Interviewer: The target is a response regulatory domain-containing protein from Salinarimonas.

Target sequence: MNTVLLVDADVIVRNQLAEFLRECGLRVVEASSAEEARTFLAEAALGIDVVLVDARLPGTETAFALRGFVASAHPEATVILAGSLDKAVDHAADLCEDGPDMPKPYDPKSVLDRIKRLRAERDRES

Starting nanobody: QVKLEESGGGSVQAGGSLRLSCAASGHGFRPIMWGWFRQVPGKEREGVARISVESGSTWYADSVRDRFTISQDNAKNTVYLQMNSLKLEDTAIYYCTLWALIYGPRPYLERVWGQGTQVTVSS

Predicted starting complex, target first:
């Protein structure tokens, strides 16, 4: 079971994306800020594999700073930045297609390779 | 406003087949994922099948795998459910659903449901 940490300050958008991902069988943890995201990442029992974060995240800590933190402190998790709702939805759809089929424990190379294949097939960018 | 219209439901003998259709109408939307759900009275609604609009990737509930086929016609904004080898336990109200990205001054993701169509399988 793959767990997605979904980071977006817009409650309505975040709720709809979370509902979409949960329907696909993914476990979703929701955060409204980078600070909340760091708190959830520190909880190993949550088993966060992927961080899908709004690149325009407001607050004192940016989405880019969060990505840097995850890369250093939680290398087992893959960070995906989405600069628009279209991109966030495209990424969510890609994760949905890989949902219950993703290896456990999480393998970042396997996830990235699968996402890259799906994007190449669609001729689209993240 | 995206609206879904289902058709193709009805009564059939066990072992028979039915094809459900669901068409989306409206403006300024991007379909993301089609789904079919079903509900037996007194039970919770359950997912039956889904298809990603862009990739065509499919998922099926174990109870219908190899008997049902979901497909889409993107030019018509339509999804289909071909139901073969129908069993008594397939009797339910079938709902189509669409996750759609709605464009406007503030784009949003919306889940739309059809009104449902009855499928009755008899011996």
């Amino acid at each position: 079971m793959n767990t997605v940490l979904l980071v977006d300050a817009d409650v309505i958008v975040r709720n709809q994306l979370a509902e979409f991902l949960r329907e696909c069988g993914l476990r979703v943890v929701e955060a409204s800020s980078a600070e909340e995201a760091r708190t959830f990442l520190a909880e190993a029992a949550l088993g966060i594999d992927v961080v899908l974060v709004d690149a325009r995240l407001p607050g004192t800590e940016t989405a880019f700073a969060l990505r840097g933190f995850v890369a250093s402190a939680h290398p087992e998790a893959t960070v995906i930045l989405a600069g628009s709702l279209d991109k966030a939805v495209d990424h969510a759809a890609d994760l949905c297609e890989d949902g219950p089929d993703m290896p456990k424990p999480y393998d970042p190379k396997s996830v990235l390779d699968r996402i890259k294949r799906l994007r190449a097939e669609r001729d689209r960018e993240s | 406003q995206v609206k879904l219209e289902e058709s193709g439901g009805g009564s059939v003998q066990a072992g028979g087949s039915l094809r459900l259709s669901c068409a989306a109408s409206g403006h300024g939307f991007r379909p993301i994922m089609w789904g079919w759900f079903r509900q037996v009275p007194g039970k919770e609604r359950e997912g039956v099948a889904r298809i990603s609009v862009e990739s065509g990737s499919t998922w099926y509930a174990d109870s219908v795998r190899d008997r049902f086929t979901i497909s889409q016609d993107n030019a018509k904004n339509t999804v289909y459910l071909q139901m073969n080898s129908l069993k008594l336990e397939d009797t339910a109200i079938y709902y189509c659903t669409l996750w759609a990205l709605i464009y406007g001054p503030r784009p949003y993701l919306e889940r739309v449901w059809g009104q449902g169509t009855q499928v009755t399988v008899s011996s």

No binder here has been made or assayed, so all structures and outcomes are predictions.

With each chain numbered sequentially, the first mutant changes the binder's arginine 50 to lysine and leucine 101 to isoleucine. What happens?

Designer: Arg50, in CDR2, rests against target Cys24, and Leu101, in CDR3, against target Leu85 and Asp86. The pair is favored by the calculation and becomes the current lead. Lys50 hydrogen-bonds to the target's Glu23 backbone and forms a salt bridge with its Asp101, while Ile101 meets target Asp86 and Val89. The new polar links may outweigh some packing lost nearby.

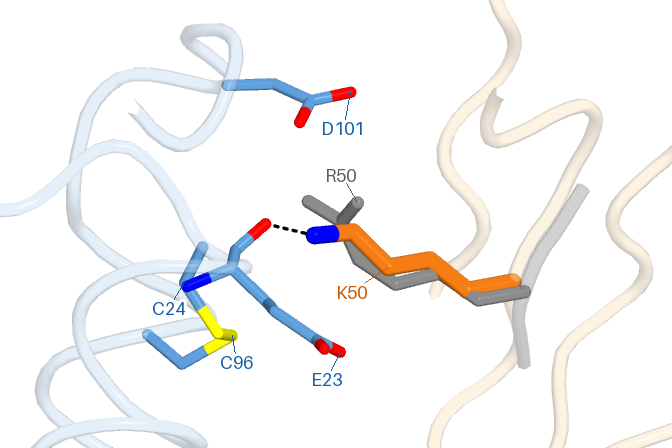
Arginine 50 to lysine near target Glu23, Cys24 and Asp101, with the old side chain gray, the new one orange and target residues blue. Only one of the repeated predictions is pictured each time, with dashes for its possible hydrogen bonds; the text goes by what most predictions agree on, which may be fewer bonds.

Interviewer: What about tryptophan 99 to proline with tyrosine 103 to arginine, both in CDR3?

Designer: Trp99 lies across target Gln16, Glu19, Phe20 and Glu23, hydrogen-bonding to Glu23, and Tyr103 hydrogen-bonds to target Asp86. This mutant comes out far behind in the prediction. The pose shifts, and Pro99 reaches only Phe20. Arg103 forms a salt bridge with Asp86, which apparently cannot make up for losing the broad ring.

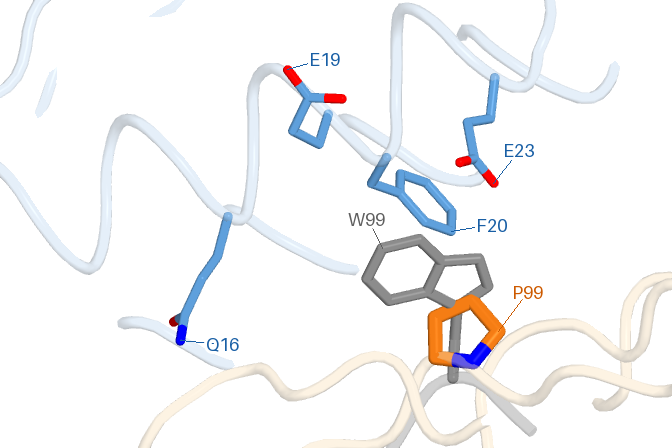
Tryptophan 99 to proline beside target Gln16, Glu19, Phe20 and Glu23.

Interviewer: And serine 57 to threonine with tyrosine 108 to tryptophan?

Designer: Ser57, in CDR2, touches target Glu97, while Tyr108, in CDR3, just grazes target Leu85. The predicted effect is strongly negative. Both replacements keep those contacts, though the binder's Lys50 loses its backbone hydrogen bond and its Trp59 leaves target Asp101. The local contacts do not explain so large a drop.

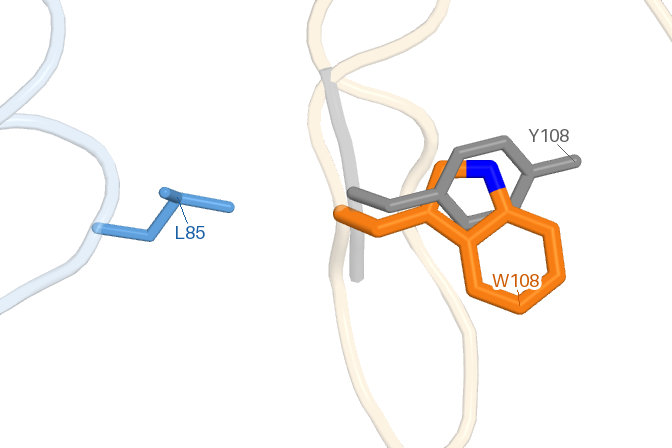
Tyrosine 108 to tryptophan near target Leu85.

Interviewer: Within CDR2, how do serine 52 to leucine and tryptophan 59 to lysine fare?

Designer: Ser52 has no consistent partner, and Trp59 leans on target Cys96, Glu97 and Asp101. The mutant is predicted to bind more tightly and takes over as the current lead. Leu52 settles against target Ala93, Cys96 and Glu97. Lys59 hydrogen-bonds to the target backbone at Cys96, Glu97, Gly99 and Pro100, where a helix gives way to a loop. Helix ends like this expose carbonyl oxygens, which probably suit a positive amine.

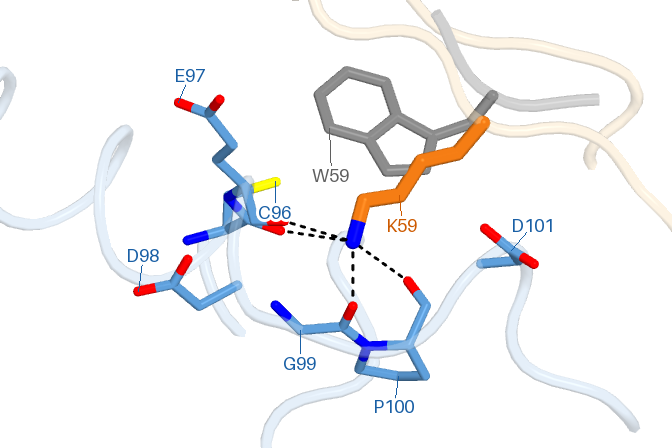
Tryptophan 59 to lysine beside target Cys96 through Asp101.

Interviewer: Suppose lysine 50 to arginine is combined with tryptophan 99 to proline.

Designer: Lys50 holds the target's Glu23 backbone and touches its Met102, while Trp99 covers target Glu19, Phe20 and Glu23. The calculation strongly disfavors this and finds no reliable binding arrangement. The starting design docks with Arg50, so proline is the likelier culprit.

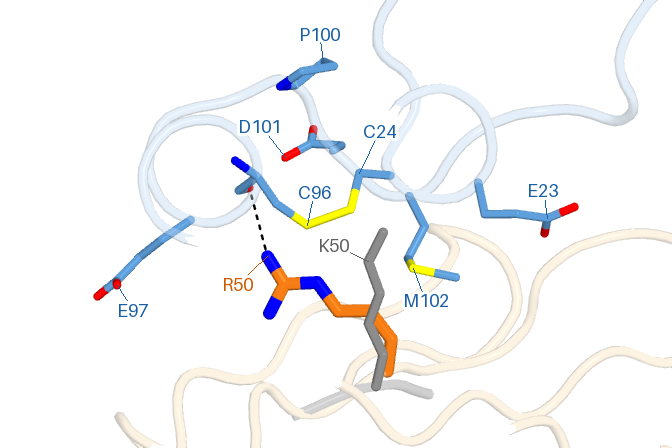
Lysine 50 to arginine near target Glu23, Cys24, Asp101 and Met102.

Interviewer: What follows from leucine 52 to valine and leucine 109 to asparagine?

Designer: Leu52 contacts target Ala93, Cys96 and Glu97. Leu109, in CDR3, sits on target Gln16, Leu17, Phe20 and Val89. Binding is predicted to weaken greatly, with the placement left uncertain. A polar amide probably suits that largely hydrophobic patch poorly, although the shorter valine may contribute.

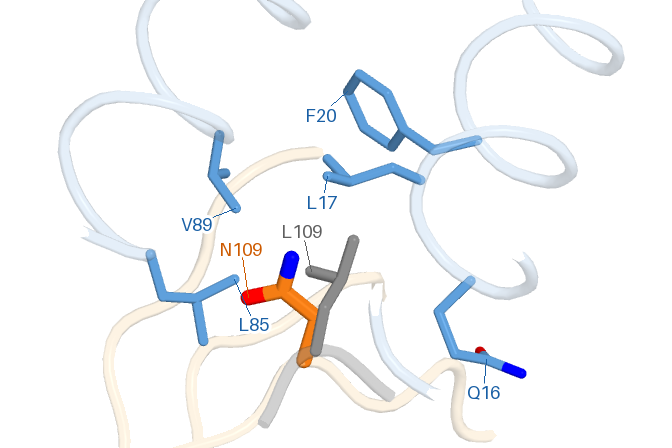
Leucine 109 to asparagine, overlaid on the current lead's pose, near target Leu17, Phe20 and Val89.

Interviewer: And leucine 52 to aspartate with serine 55 to isoleucine?

Designer: Both CDR2 residues meet target Glu97, Leu52 by packing and Ser55 by a hydrogen bond. The predicted effect is about neutral, so the current lead stays. Asp52 puts like charges close together, but Ile55 packs against Glu97 and the binder's Ser57 now hydrogen-bonds to it. These effects may offset each other.

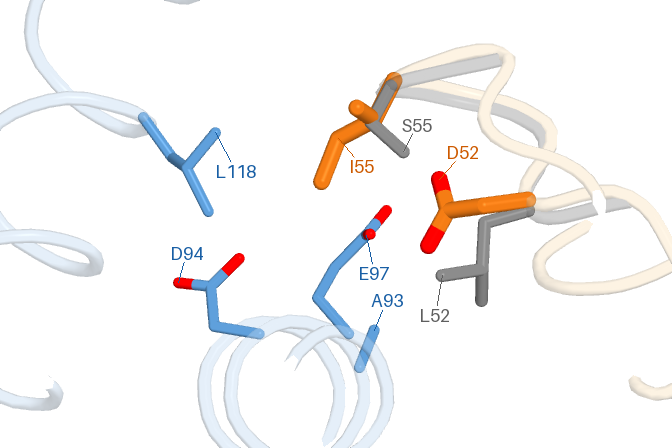
Leucine 52 to aspartate and serine 55 to isoleucine near target Ala93, Asp94 and Glu97, with the old binder overlaid on the new pose.

Interviewer: How about methionine 33 to aspartate with lysine 59 to histidine?

Designer: Met33, in CDR1, nestles against target Phe20, Cys24 and Cys96, and Lys59 grips the backbone at the target's helix end. This pair falls far behind in the prediction, without a dependable pose. Aspartate would bring charge onto nonpolar surface, and histidine lacks lysine's reach and steady charge. Either could be responsible.

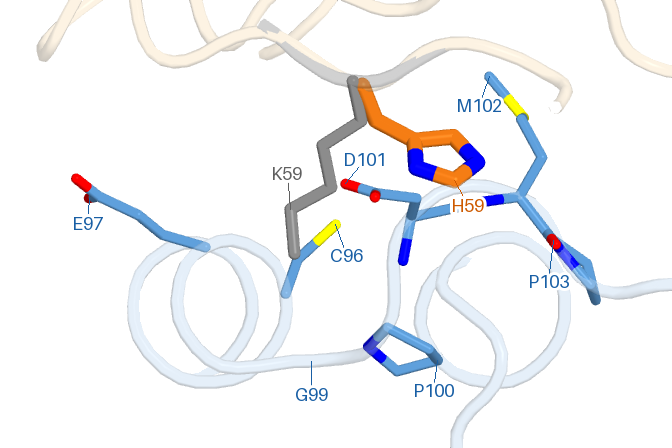
Lysine 59 to histidine, overlaid on the current lead's pose, near target Cys96, Glu97, Gly99 and Pro100.

Interviewer: What do lysine 59 to phenylalanine and tryptophan 99 to leucine do?

Designer: Lys59 donates those backbone hydrogen bonds, and Trp99 donates one to target Glu23. The mutant is predicted to bind more weakly. Phe59 touches only target Glu97, and Leu99 only target Phe20. Neither side chain can hydrogen-bond, and both contact less of the target, which plausibly explains the loss.

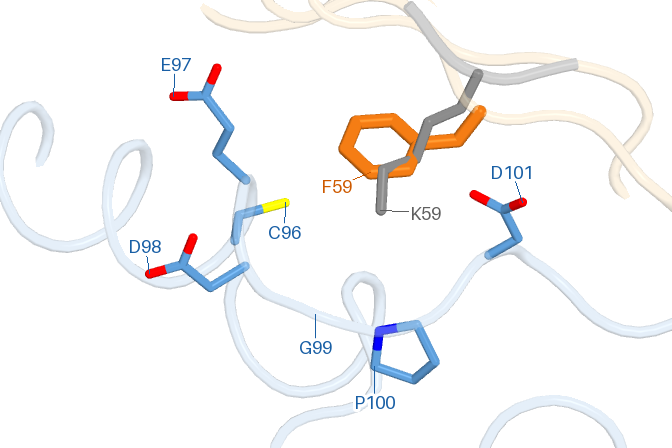
Lysine 59 to phenylalanine beside target Cys96 through Asp101.

Interviewer: And arginine 30 to lysine with lysine 59 to tyrosine?

Designer: Arg30, in CDR1, forms salt bridges with target Asp86 and Asp90, while Lys59 caps the target helix. The predicted effect is negative, and large. Lys30 keeps only Asp90. Tyr59 lies against target Asp101 and Met102 without the backbone bonds. Two polar anchors seem to suffer at once.

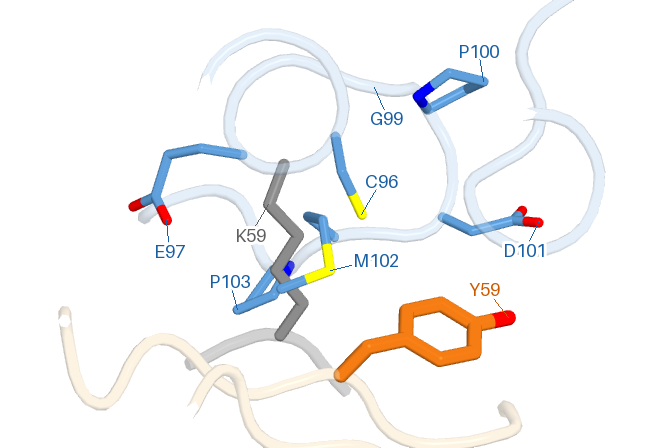
Lysine 59 to tyrosine near target Cys96, Glu97, Asp101 and Met102.

Interviewer: In CDR3, what about tryptophan 99 to tyrosine and arginine 111 to aspartate?

Designer: Both address target Glu23, Trp99 through a hydrogen bond and Arg111 through a salt bridge. The mutant is heavily disfavored by the calculation, and its docking is uncertain. Asp111 would probably repel Glu23, and tyrosine may not reproduce tryptophan's fit.

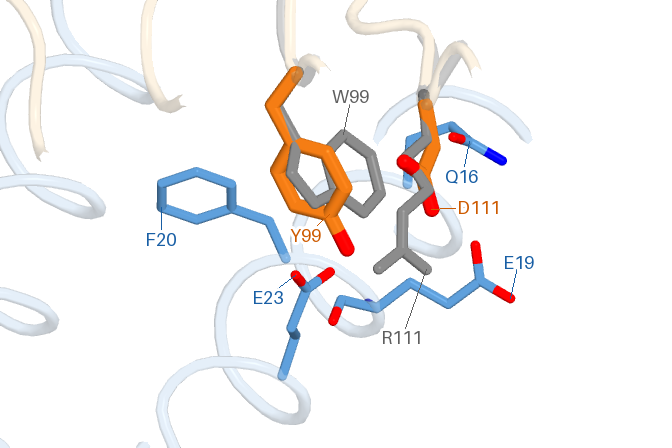
Tryptophan 99 to tyrosine and arginine 111 to aspartate, overlaid on the current lead's pose, near target Glu19, Phe20 and Glu23.

Interviewer: Take serine 55 to valine with leucine 109 to lysine.

Designer: Ser55 hydrogen-bonds to target Glu97, and Leu109 covers the patch around target Phe20. The pair is predicted to weaken binding sharply, and no trustworthy pose emerges. An earlier mutant tolerates isoleucine at binder position 55, so I suspect the cost of burying lysine's charge.

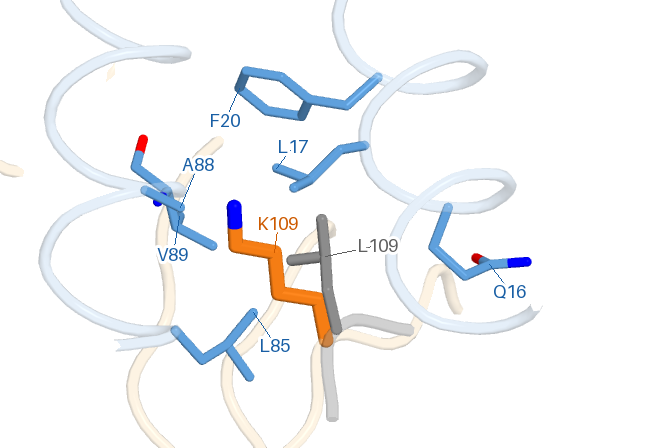
Leucine 109 to lysine, overlaid on the current lead's pose, near target Leu17, Phe20, Leu85 and Val89.

Interviewer: And serine 57 to proline with leucine 109 to phenylalanine?

Designer: Ser57 rests on target Glu97, and Leu109 on target Gln16, Leu17, Phe20 and Val89. This mutant comes out ahead in the prediction and is now the current lead. Phe109 keeps those partners and adds target Leu85, Pro57 stays on Glu97, and the binder's Arg111 gains a salt bridge to target Glu19. The ring probably fills the patch better, though proline might also help by stiffening CDR2.

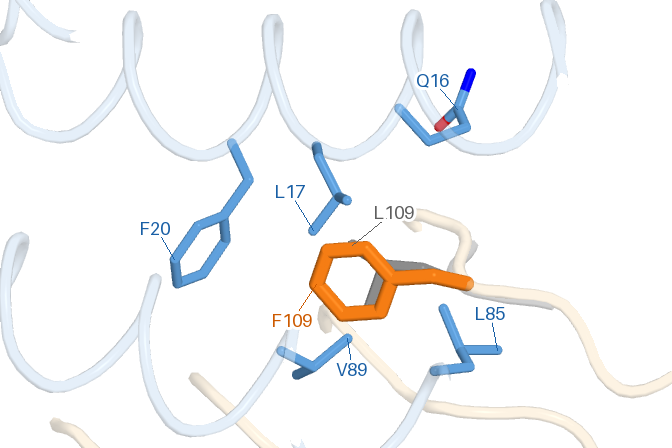
Leucine 109 to phenylalanine among target Gln16, Leu17, Phe20, Leu85 and Val89.

Interviewer: What happens with tyrosine 108 to alanine and arginine 111 to glutamine?

Designer: Tyr108 only brushes target Leu85, while Arg111 pairs with target Glu19 and Glu23. Predicted binding is essentially unchanged, and neither change is kept. Ala108 remains marginal, and Gln111 hydrogen-bonds to Glu23, suggesting that a neutral donor can suffice there.

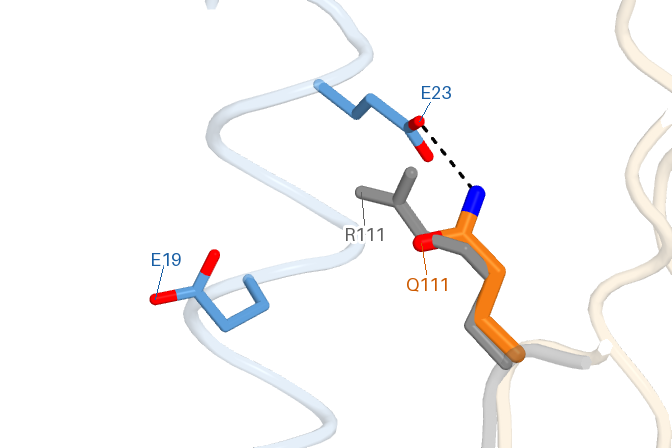
Arginine 111 to glutamine beside target Glu19 and Glu23.

Interviewer: And arginine 30 to tyrosine with lysine 59 to aspartate?

Designer: Arg30 bridges target Asp86 and Asp90, and Lys59 binds the target backbone at the helix end. The calculation disfavors the pair. Neither replacement finds a lasting contact, and the binder's framework Arg65 loses its salt bridge to target Asp101. Removing positive charges that face acidic surface is the likely cost.

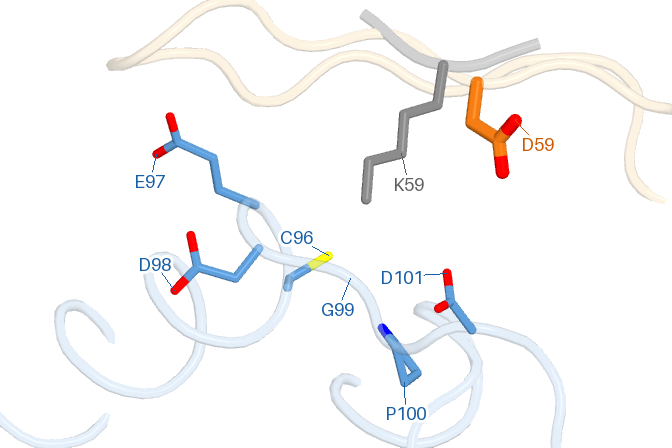
Lysine 59 to aspartate beside target Cys96 through Asp101.

Interviewer: Which design is best overall?

Designer: The current lead, carrying Lys50, Leu52, Pro57, Lys59, Ile101 and Phe109. It comes out far ahead of the start in the prediction, with a confidently modelled interface.

Final nanobody: QVKLEESGGGSVQAGGSLRLSCAASGHGFRPIMWGWFRQVPGKEREGVAKILVESGPTKYADSVRDRFTISQDNAKNTVYLQMNSLKLEDTAIYYCTLWAIIYGPRPYFERVWGQGTQVTVSS

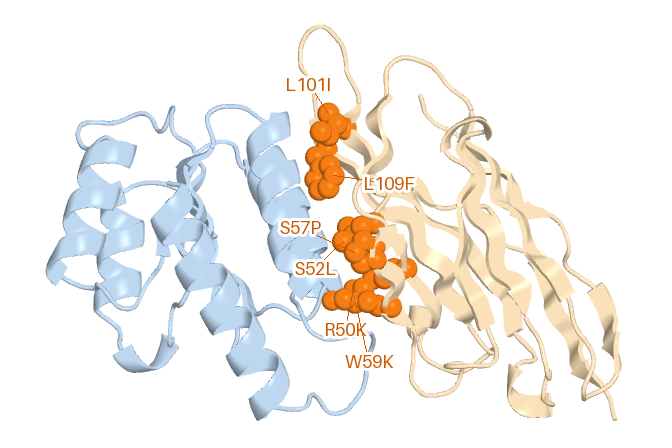
The final complex, with the target pale blue, the binder pale orange and side chains that differ from the start as orange spheres.

Interviewer: What does this target want from a binder?

Designer: The predictions favor hydrophobic packing surrounded by positive charges and hydrogen-bond donors, though paired changes leave individual credit uncertain. Around target Phe20 and Val89, they favor the binder's Phe109 and Trp99, supported by Ile32, Met33 and Ile101. At the acidic edges, they favor Arg30 facing target Asp86 and Asp90, Lys50 at the target's Glu23 backbone, Lys59 at the helix end near target Cys96, and arginine or glutamine at binder position 111.

Binder positions 52 and 55 look more forgiving. The predictions argue against polar or charged residues at binder positions 33 and 109, aspartate at 111, and replacing Trp99, Lys59 or Arg30.